# Two helices against a CHRD domain

A phenylalanine on a β-strand, with a loop of mixed polar and nonpolar residues running out beside it, marks this site on a CHRD domain-containing protein from Cyclobacteriaceae. Aspartates in other loops and leucines on helices complete the surface, which an 85-residue minibinder meets with two helices of its own.

Target sequence: MKKLLIAFLVLGSVWACTESNPDQYTGKTYEYQLYKSSDFDFTGNLTVKELTGGNLELTIDLDGVNSDSDVSFPAHLHFGNYQLQDAPIAFVLNPVSSKDLKSVTVLGQLSDGSKLSFEDFKLFDGHVKVHLANDGPDYNIILVAGDIGLSAEQSVFDPSKMAVCGKDF

Starting binder: GESEEEKKRRRARRIIIMIIQAIKPMAHAIKRIFELRKELKRLKEDGDDDNEEEIKSIIRQLKQLFRMLRWLIRRFFQLIRLLQQ

Predicted structure:
């Protein structure tokens, strides 16, 4: 009985570790580039997948040198493009592990009280930033950033035009 | 390539869509402000001293929503100005 339960839990854990089971996805996807924004050598990608039921799964993948220490890089969805000062946080994404260079978030209610459908996301005026730290001077160091939704196809990315966003919603 | 007139039309269309989409966050923020003010009133009328931390939390959320709404309104008018250029 214990051995069967342990095997069952191990099998369940394997399935839980692969929560991106294809049967959970509608097949609708967007991809957005996240551009190098500091002296740290990271680039990245944001993938938006529609889940069965209509919720959105946002995956951040960083390209760069990973760390043996698991430090968390904060990640935010903001209103407006990356050049706008004090752009409010629309949603706090799960932090990106410096070890795995990956973050997966199921997008929930935004700070304005709204919830984005897959089609709403394509038209959203917003951007994503991944920070070095949660606070202090390192908060202003942006590892990667990129416009998303409707803003994503505006212009060539220029890190010298990066604005510092607020820490608040 | 695309002519200058075609570029101008495409830019205008994108800005118009952004303006229309900006209305939704403003409306949602206003609705959320109304809901929090209603809950704040209920907690204050209750008179329970144990509500003090919840009251403080709602006041903080209201301040954040007012800042966000002001930013969204400025963005909305910024987009209108960009369309007129």
């Amino acid at each position: 009985m214990k051995k069967l339960l342990i095997a069952f839990l191990v099998l369940g854990s394997v399935w839980a570790c692969t929560e991106s089971n294809p049967d959970q996805y509608t097949g609708k996807t967007y991809e957005y580039q996240l551009y190098k924004s500091s002296d740290f050598d990271f680039t990245g990608n944001l993938t938006v997948k529609e889940l069965t039921g209509g919720n959105l799964e946002l995956t951040i993948d960083l390209d760069g040198v990973n760390s043996d220490s698991d430090v968390s890089f904060p990640a935010h969805l903001h209103f407006g493009n990356y050049q706008l000062q004090d752009a409010p946080i629309a949603f706090v994404l799960n932090p990106v592990s410096s070890k795995d260079l990956k973050s997966v978030t199921v997008l929930g209610q935004l700070s304005d009280g709204s919830k984005l459908s897959f089609e709403d996301f394509k038209l959203f005026d917003g951007h994503v930033k991944v920070h070095l730290a949660n606070d202090g001077p390192d908060y202003n160091i942006i590892l990667v950033a990129g416009d998303i939704g409707l803003s994503a196809e505006q212009s060539v990315f220029d890190p010298s035009k990066m604005a510092v966003c607020g820490k608040d919603f | 390539g695309e002519s200058e007139e075609e570029k101008k039309r495409r830019r205008a269309r994108r800005i118009i869509i952004m303006i229309i989409q900006a209305i939704k966050p403003m409306a949602h923020a206003i609705k959320r402000i109304f809901e929090l003010r209603k809950e704040l009133k209920r907690l204050k009328e209750d008179g329970d001293d144990d509500n003090e931390e919840e009251i403080k939390s709602i006041i903080r959320q209201l301040k954040q929503l007012f800042r966000m709404l002001r930013w969204l309104i400025r963005r909305f008018f910024q987009l209108i100005r960009l369309l007129q250029q």

That phenylalanine is the target's F79. Binder helix 2 lies against it and the loop from L84 to P88, while helix 1 runs from target L150 past L123 to D112.

All structures and outcomes here are computed predictions, not measurements, and real binding may differ. Each step mutates the best design so far and is compared with it.

## The two helices and the target's loops

Step 1 is I17Y+H28R+R75L. In the starting binder, I17 rests on target L150, H28 lies against target D112 and S114, and R75 leans on target L84 while forming a salt bridge with D125. Predicted affinity falls sharply, and the binder can no longer be placed reliably. Leucine cannot keep the salt bridge, which is a plausible cause, but the bulkier tyrosine and arginine may share the blame.

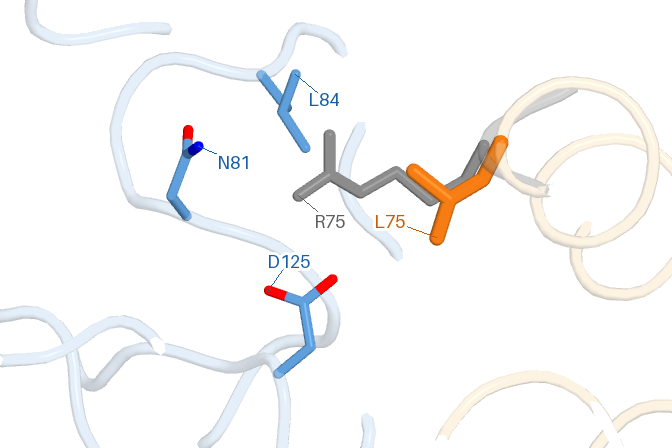
R75L overlaid on the earlier pose, with the old side chain in gray, the new one in orange, and target N81, L84 and D125 in blue. These views use one predicted model apiece and draw its polar contacts as dashes; a bond that most other predictions lack is treated as absent in the text.

Step 2, I17M+W71E, changes the same L150 contact along with the binder's tryptophan, which nestles among target F79, L84, D86, A87 and P88 and hydrogen-bonds to the Q85 backbone. By the model, this variant is far less likely to bind. No dependable arrangement of the complex emerges. Glutamate removes a broad ring and brings negative charge near target D86, making it the likelier culprit, though it is not tested alone.

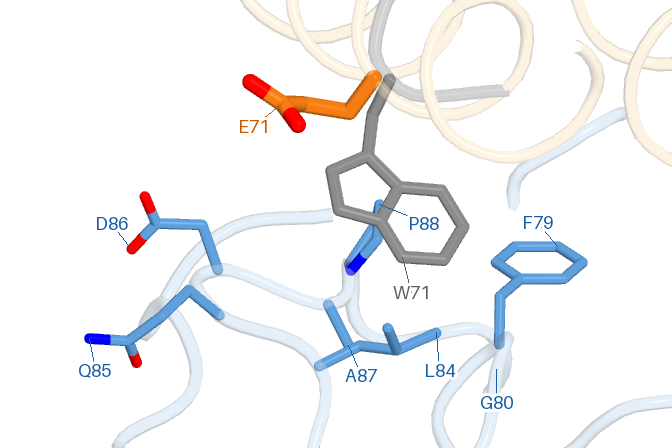
W71E overlaid on the earlier pose, among target F79, G80 and L84 through P88.

In step 3, R32L+M68I replaces an arginine with no lasting target contact and a methionine that touches target P88, S111 and D112. The result is expected to be a stronger binder, and both mutations are carried forward. The binder shifts: I68 meets target P88, S111 and F169, and L32 grazes target D112 and G113. Binder R67 gains a hydrogen bond to the target's F169 backbone, while H28 leaves target D112. The stiffer isoleucine may seat helix 2 better, but either mutation could be responsible.

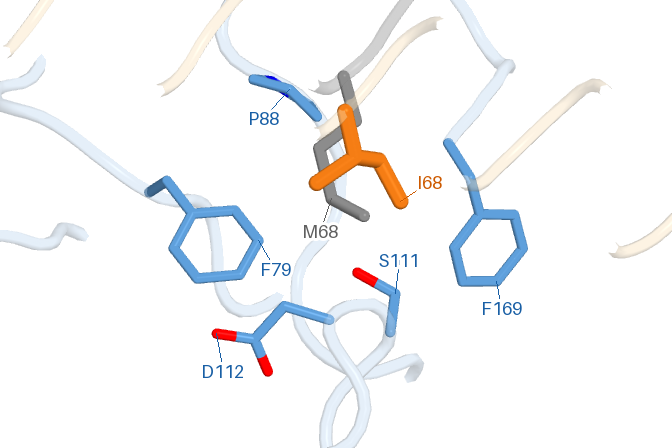
M68I beside target F79, P88, S111, D112 and F169.

Step 4 is P25R+W71S. The proline only brushes target D112, whereas the tryptophan now contacts target F79, G80, L84, A87 and P88 and hydrogen-bonds to the backbone of Q85 and D86. The pair is predicted to be very harmful, leaving the binder's position uncertain. Serine probably leaves most of the tryptophan's space empty, although the long arginine may also fit poorly.

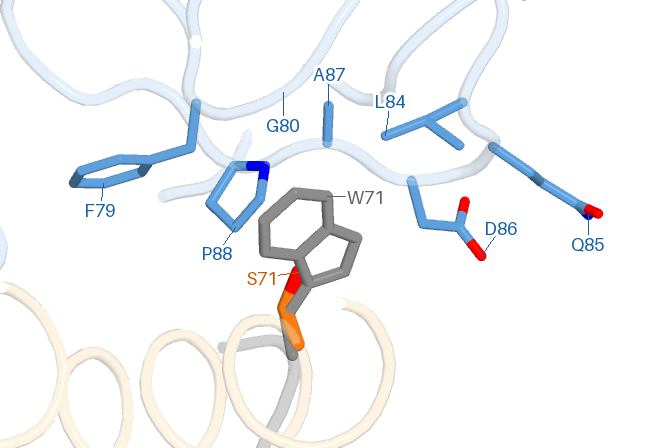
W71S superimposed on the earlier pose, with target F79, G80 and L84 through P88.

## Helix 2, between target F169 and F79

Step 5 makes the single mutation Q64Y, at a glutamine that lies against target F169. Predicted affinity falls. The tyrosine contacts target D168 and F169 and hydrogen-bonds to the I89 backbone, but binder R67 and I68 both lose their hold on target F169. The ring seems to gain its contacts at its neighbors' expense.

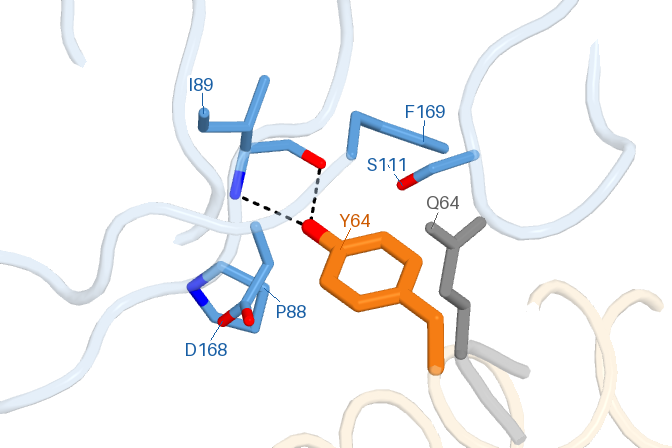
Q64Y near target I89, D168 and F169.

Step 6, Q64F+L65H, changes that glutamine again, together with a leucine resting on target D112. A much weaker binder is expected, and no trustworthy complex is predicted. A ring at position 64 may again disturb its neighbors, and the more polar histidine may be a poor substitute for leucine, but the effects cannot be separated.

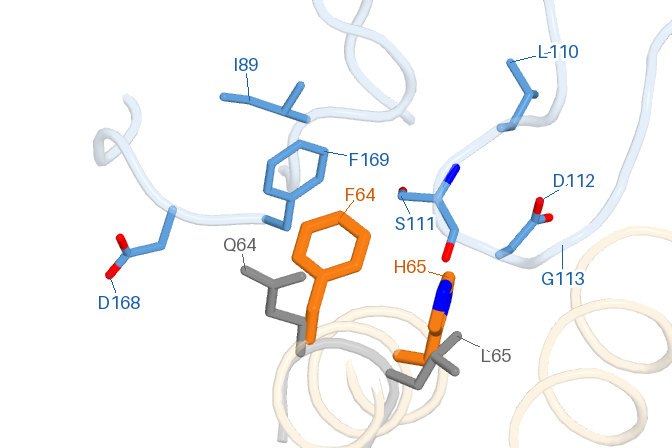
Q64F+L65H overlaid on the earlier pose, near target I89, D112, D168 and F169.

Step 7 introduces L72V+R75V. Binder L72 touches target F79, and R75 spans target L84 and D125. The model finds binding far less likely and offers no reliable placement. Valine is shorter than either residue, carries no charge and favors helices less, so lost reach, a lost salt bridge and a less stable helix could all contribute.

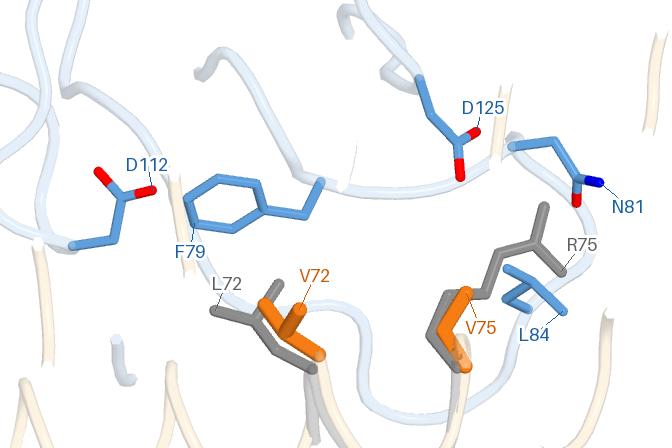
L72V+R75V on the earlier pose, with target F79, L84, D112 and D125.

Step 8, A12K+W71F, pairs an alanine that makes no regular target contact with the tryptophan in the loop beside target F79. The change is predicted to be harmful. Phenylalanine keeps much the same neighbors but lacks the hydrogen bonds to the target's Q85 and D86 backbone, and binder A29 loses a backbone hydrogen bond to target D112. The setback is milder than in the variants with glutamate or serine here, suggesting that an aromatic ring does part of the job and that the indole's size and NH group add to it. A12K may also play a part.

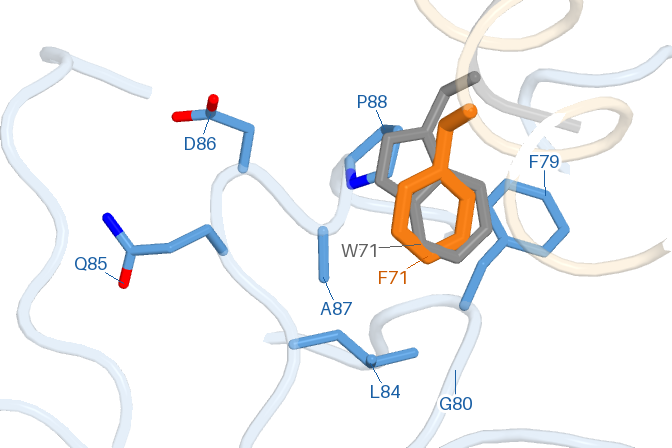
W71F among target F79, G80 and L84 through P88.

## The surface around target D125 and L150

Step 9 is P25Y, at the helix 1 proline that lightly touches target D112. Predicted affinity rises greatly, and this becomes the best design so far. The binder shifts, with the tyrosine against target F79 and F124 and hydrogen-bonded to the D125 backbone. Binder H28 regains target D112, while M18, I68 and W71 give up contacts with target D125, F169 and G80, respectively. The gain could come from the new ring, from removing a proline that interrupts the helix's own hydrogen bonds, or from both.

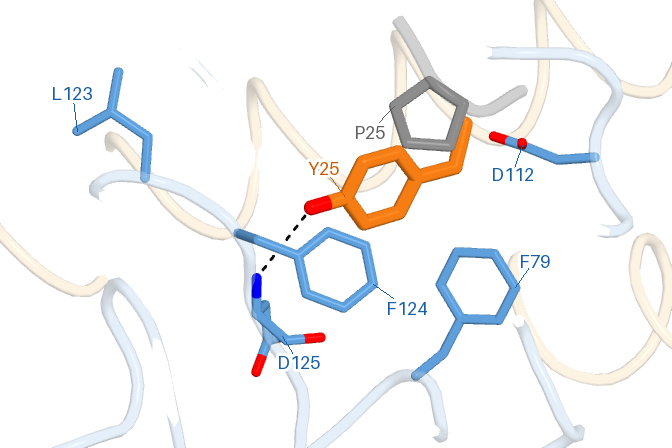
P25Y with target F79, D112, L123, F124 and D125.

Step 10, R14I, replaces an arginine lying against target L150. Predicted affinity hardly moves, and the mutation is not kept. Isoleucine touches target L150 and Q154, which suggests that the arginine's hydrocarbon stem serves here and its charge is dispensable.

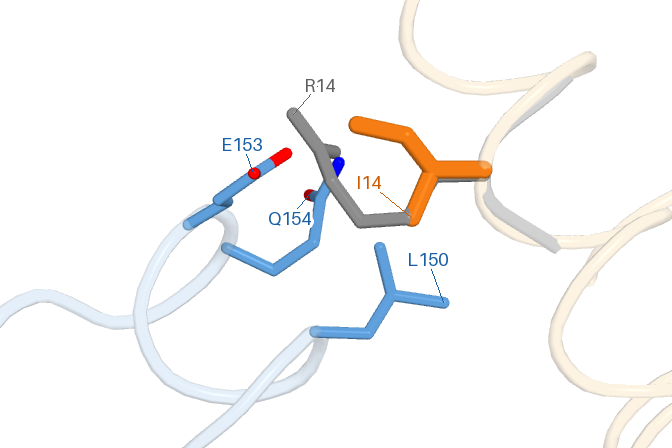
R14I beside target L150, E153 and Q154.

Step 11 makes M18F, one turn along, where the methionine also meets target L150. By the model, the variant is about as likely to bind, so the best design so far stands. The ring reaches target D125, L150 and S151. Binder I17 picks up target L123, and Q21 trades its packing there for hydrogen bonds to the target's L123 and D125 backbone, while Y25 loses its own bond to that backbone. Gains and losses may simply cancel.

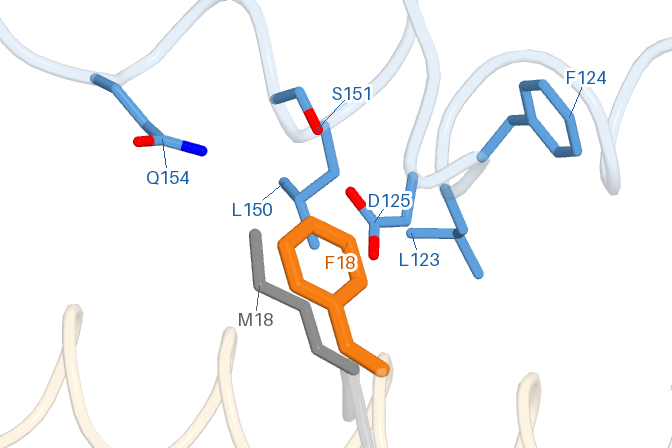
M18F near target L123, D125, L150 and S151.

In step 12, R14H+R75N removes both the arginine on target L150 and the one that touches target L84 and pairs with D125. This is expected to be a far weaker binder, with no well-defined place on the target. Since position 14 has already tolerated isoleucine, suspicion falls on the loss of R75, though histidine is not cleared.

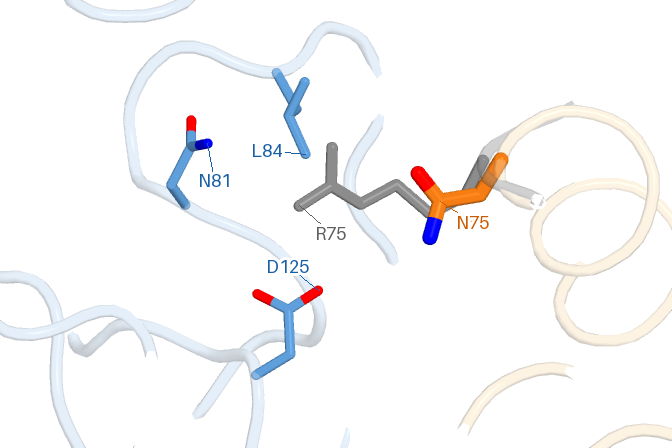
R75N overlaid on the earlier pose, with target N81, L84 and D125.

Step 13 puts R14M alone at the contact with target L150. It is predicted to be harmless but brings no gain and is not carried forward. Methionine only skims target L150 and Q154, again implying that this design does not need a charge there.

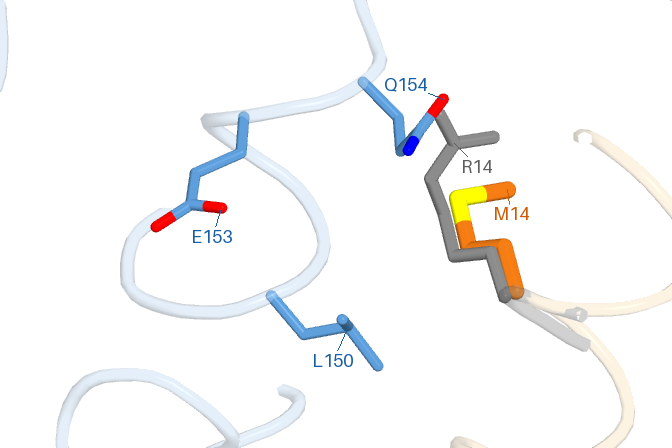
R14M next to target L150, E153 and Q154.

Step 14 combines R14I+M18F+Y25S. The arginine and methionine both touch target L150, and the tyrosine contacts target F79, F124 and the D125 backbone. Together the mutations are predicted to be helpful, and all three are kept. Binder I14 lies on target L150 and Q154, F18 lies on target D125 and L150, and S25 hydrogen-bonds to target D112. Binder Q21 bonds to the target's L123 and D125 backbone, while W71 regains target G80 and loses its bond to D86.

Neither R14I nor M18F helps alone, so the benefit appears to lie in the serine or in the combination. Perhaps the smaller residue leaves the target's D125 backbone to Q21 while finding a partner of its own. That the tyrosine can go also hints that part of its earlier benefit comes from displacing proline.

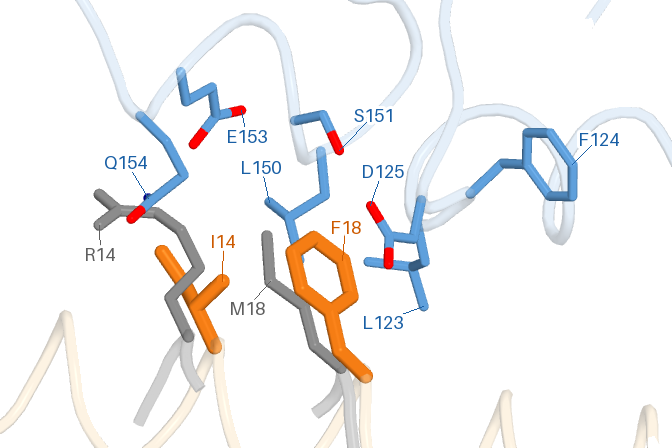
R14I+M18F with target L123, D125, L150 and Q154.

Step 15, I14L+L32I, swaps two side chains for their isomers. Binder I14 sits on target L150 and Q154, and L32 has only glancing contact with target S111, D112 and G113. Predicted affinity drops steeply. Yet L14 keeps the same partners, I32 still grazes target D112 and G113, and elsewhere only the contact of binder H28 with target D112 disappears. These small differences do not explain so large a loss.

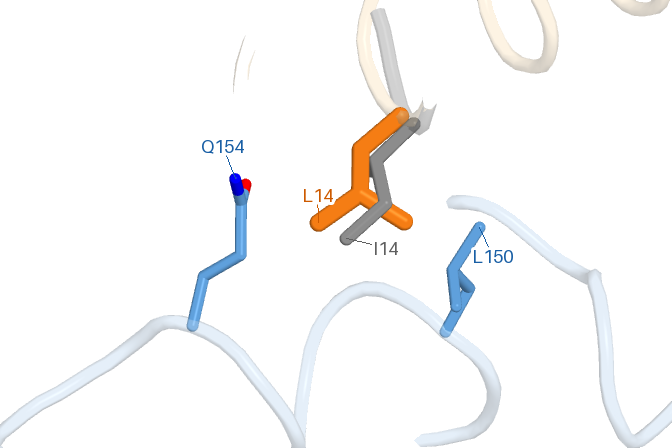
I14L beside target L150 and Q154.

Step 16 is F18L+L32V+R67P. The phenylalanine lies against target D125 and L150, the leucine skims the target's D112 loop, and the arginine brushes target D168 and F169. A weaker binder is expected. L18 keeps the ring's partners, V32 stays in light contact, and P67 has no steady partner. Binder Q21 loses its hydrogen bonds to the target backbone, although W71 recovers one to target D86. The smaller leucine may support Q21 less well, and proline may strain helix 2, but neither effect is isolated.

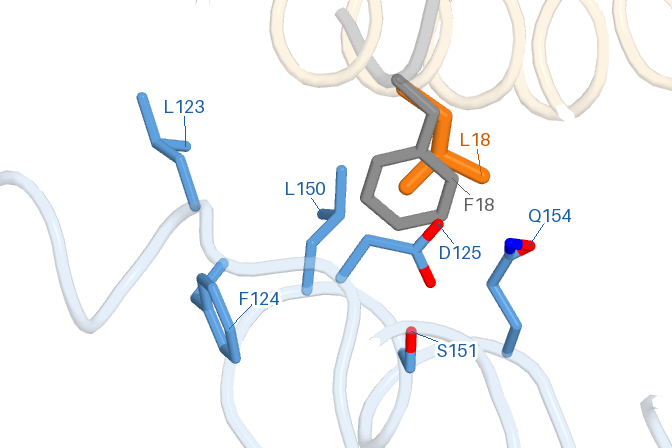
F18L near target L123, D125, L150 and S151.

## The target's L123 and D86 edges

Step 17, Q21W+Q78M, replaces the glutamine bonded to the target's L123 and D125 backbone and another that just reaches target L84. The design is much less likely to bind, by the model. Tryptophan spreads over target L116, D120 and L123, keeping a backbone bond to L123 but not to D125, and methionine settles on target L84. The added packing apparently cannot replace a well-placed amide, which can both donate and accept hydrogen bonds, although Q78M may contribute to the loss.

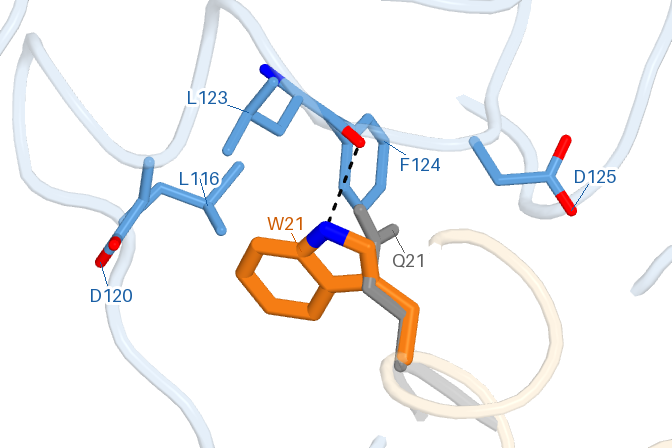
Q21W among target L116, D120, L123, F124 and D125.

Step 18 makes R74S, at an arginine in faint contact with target D86. Predicted affinity is essentially unchanged, and the mutation is not adopted. Serine makes no lasting contact with the target, so the nearness of opposite charges here seems to be worth little.

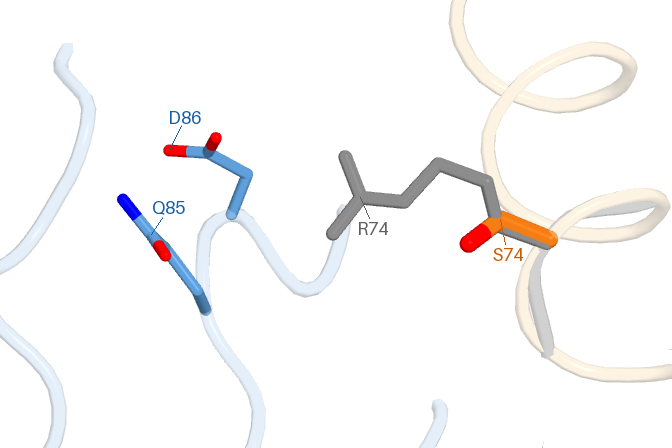
R74S near target Q85 and D86.

## The whole interface

The best design overall comes from step 14 and differs from the start by R14I+M18F+P25S+R32L+M68I. It is expected to be a far stronger binder than the starting design, and its interface is predicted with confidence.

Its sequence: GESEEEKKRRRARIIIIFIIQAIKSMAHAIKLIFELRKELKRLKEDGDDDNEEEIKSIIRQLKQLFRILRWLIRRFFQLIRLLQQ

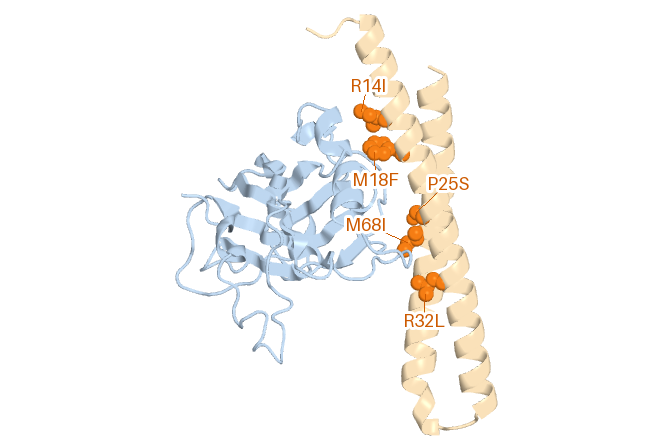
The final complex, with the target in pale blue, the binder in pale orange and the side chains that differ from the start as orange spheres.

On helix 2, the predictions favor tryptophan at 71, covering target F79 and the adjoining loop while bonding to the Q85 backbone, and arginine at 75, lying across target L84 and pairing with D125. Every variant lacking either is predicted to bind more weakly, though each carries other mutations too. Aliphatic side chains complete this face, with L65 against target D112 and I68 against target P88 and S111.

On helix 1, they favor nonpolar I14, I17 and F18 around target L150, followed by polar residues: Q21 for the target's L123 and D125 backbone, and S25 and H28 at target D112, which the binder's A29 backbone also reaches. Tyrosine suits position 25 as well, in a different arrangement. The evidence supports I14, F18 and S25 as a set, and L32 and I68 as a pair.

The predictions argue against proline at 25 and aromatic rings at 64 and, less directly, against tryptophan at 21 and the paired isomer swap at 14 and 32. Above all, they disfavor bulk that gains contact with this target at the cost of existing hydrogen bonds to its backbone.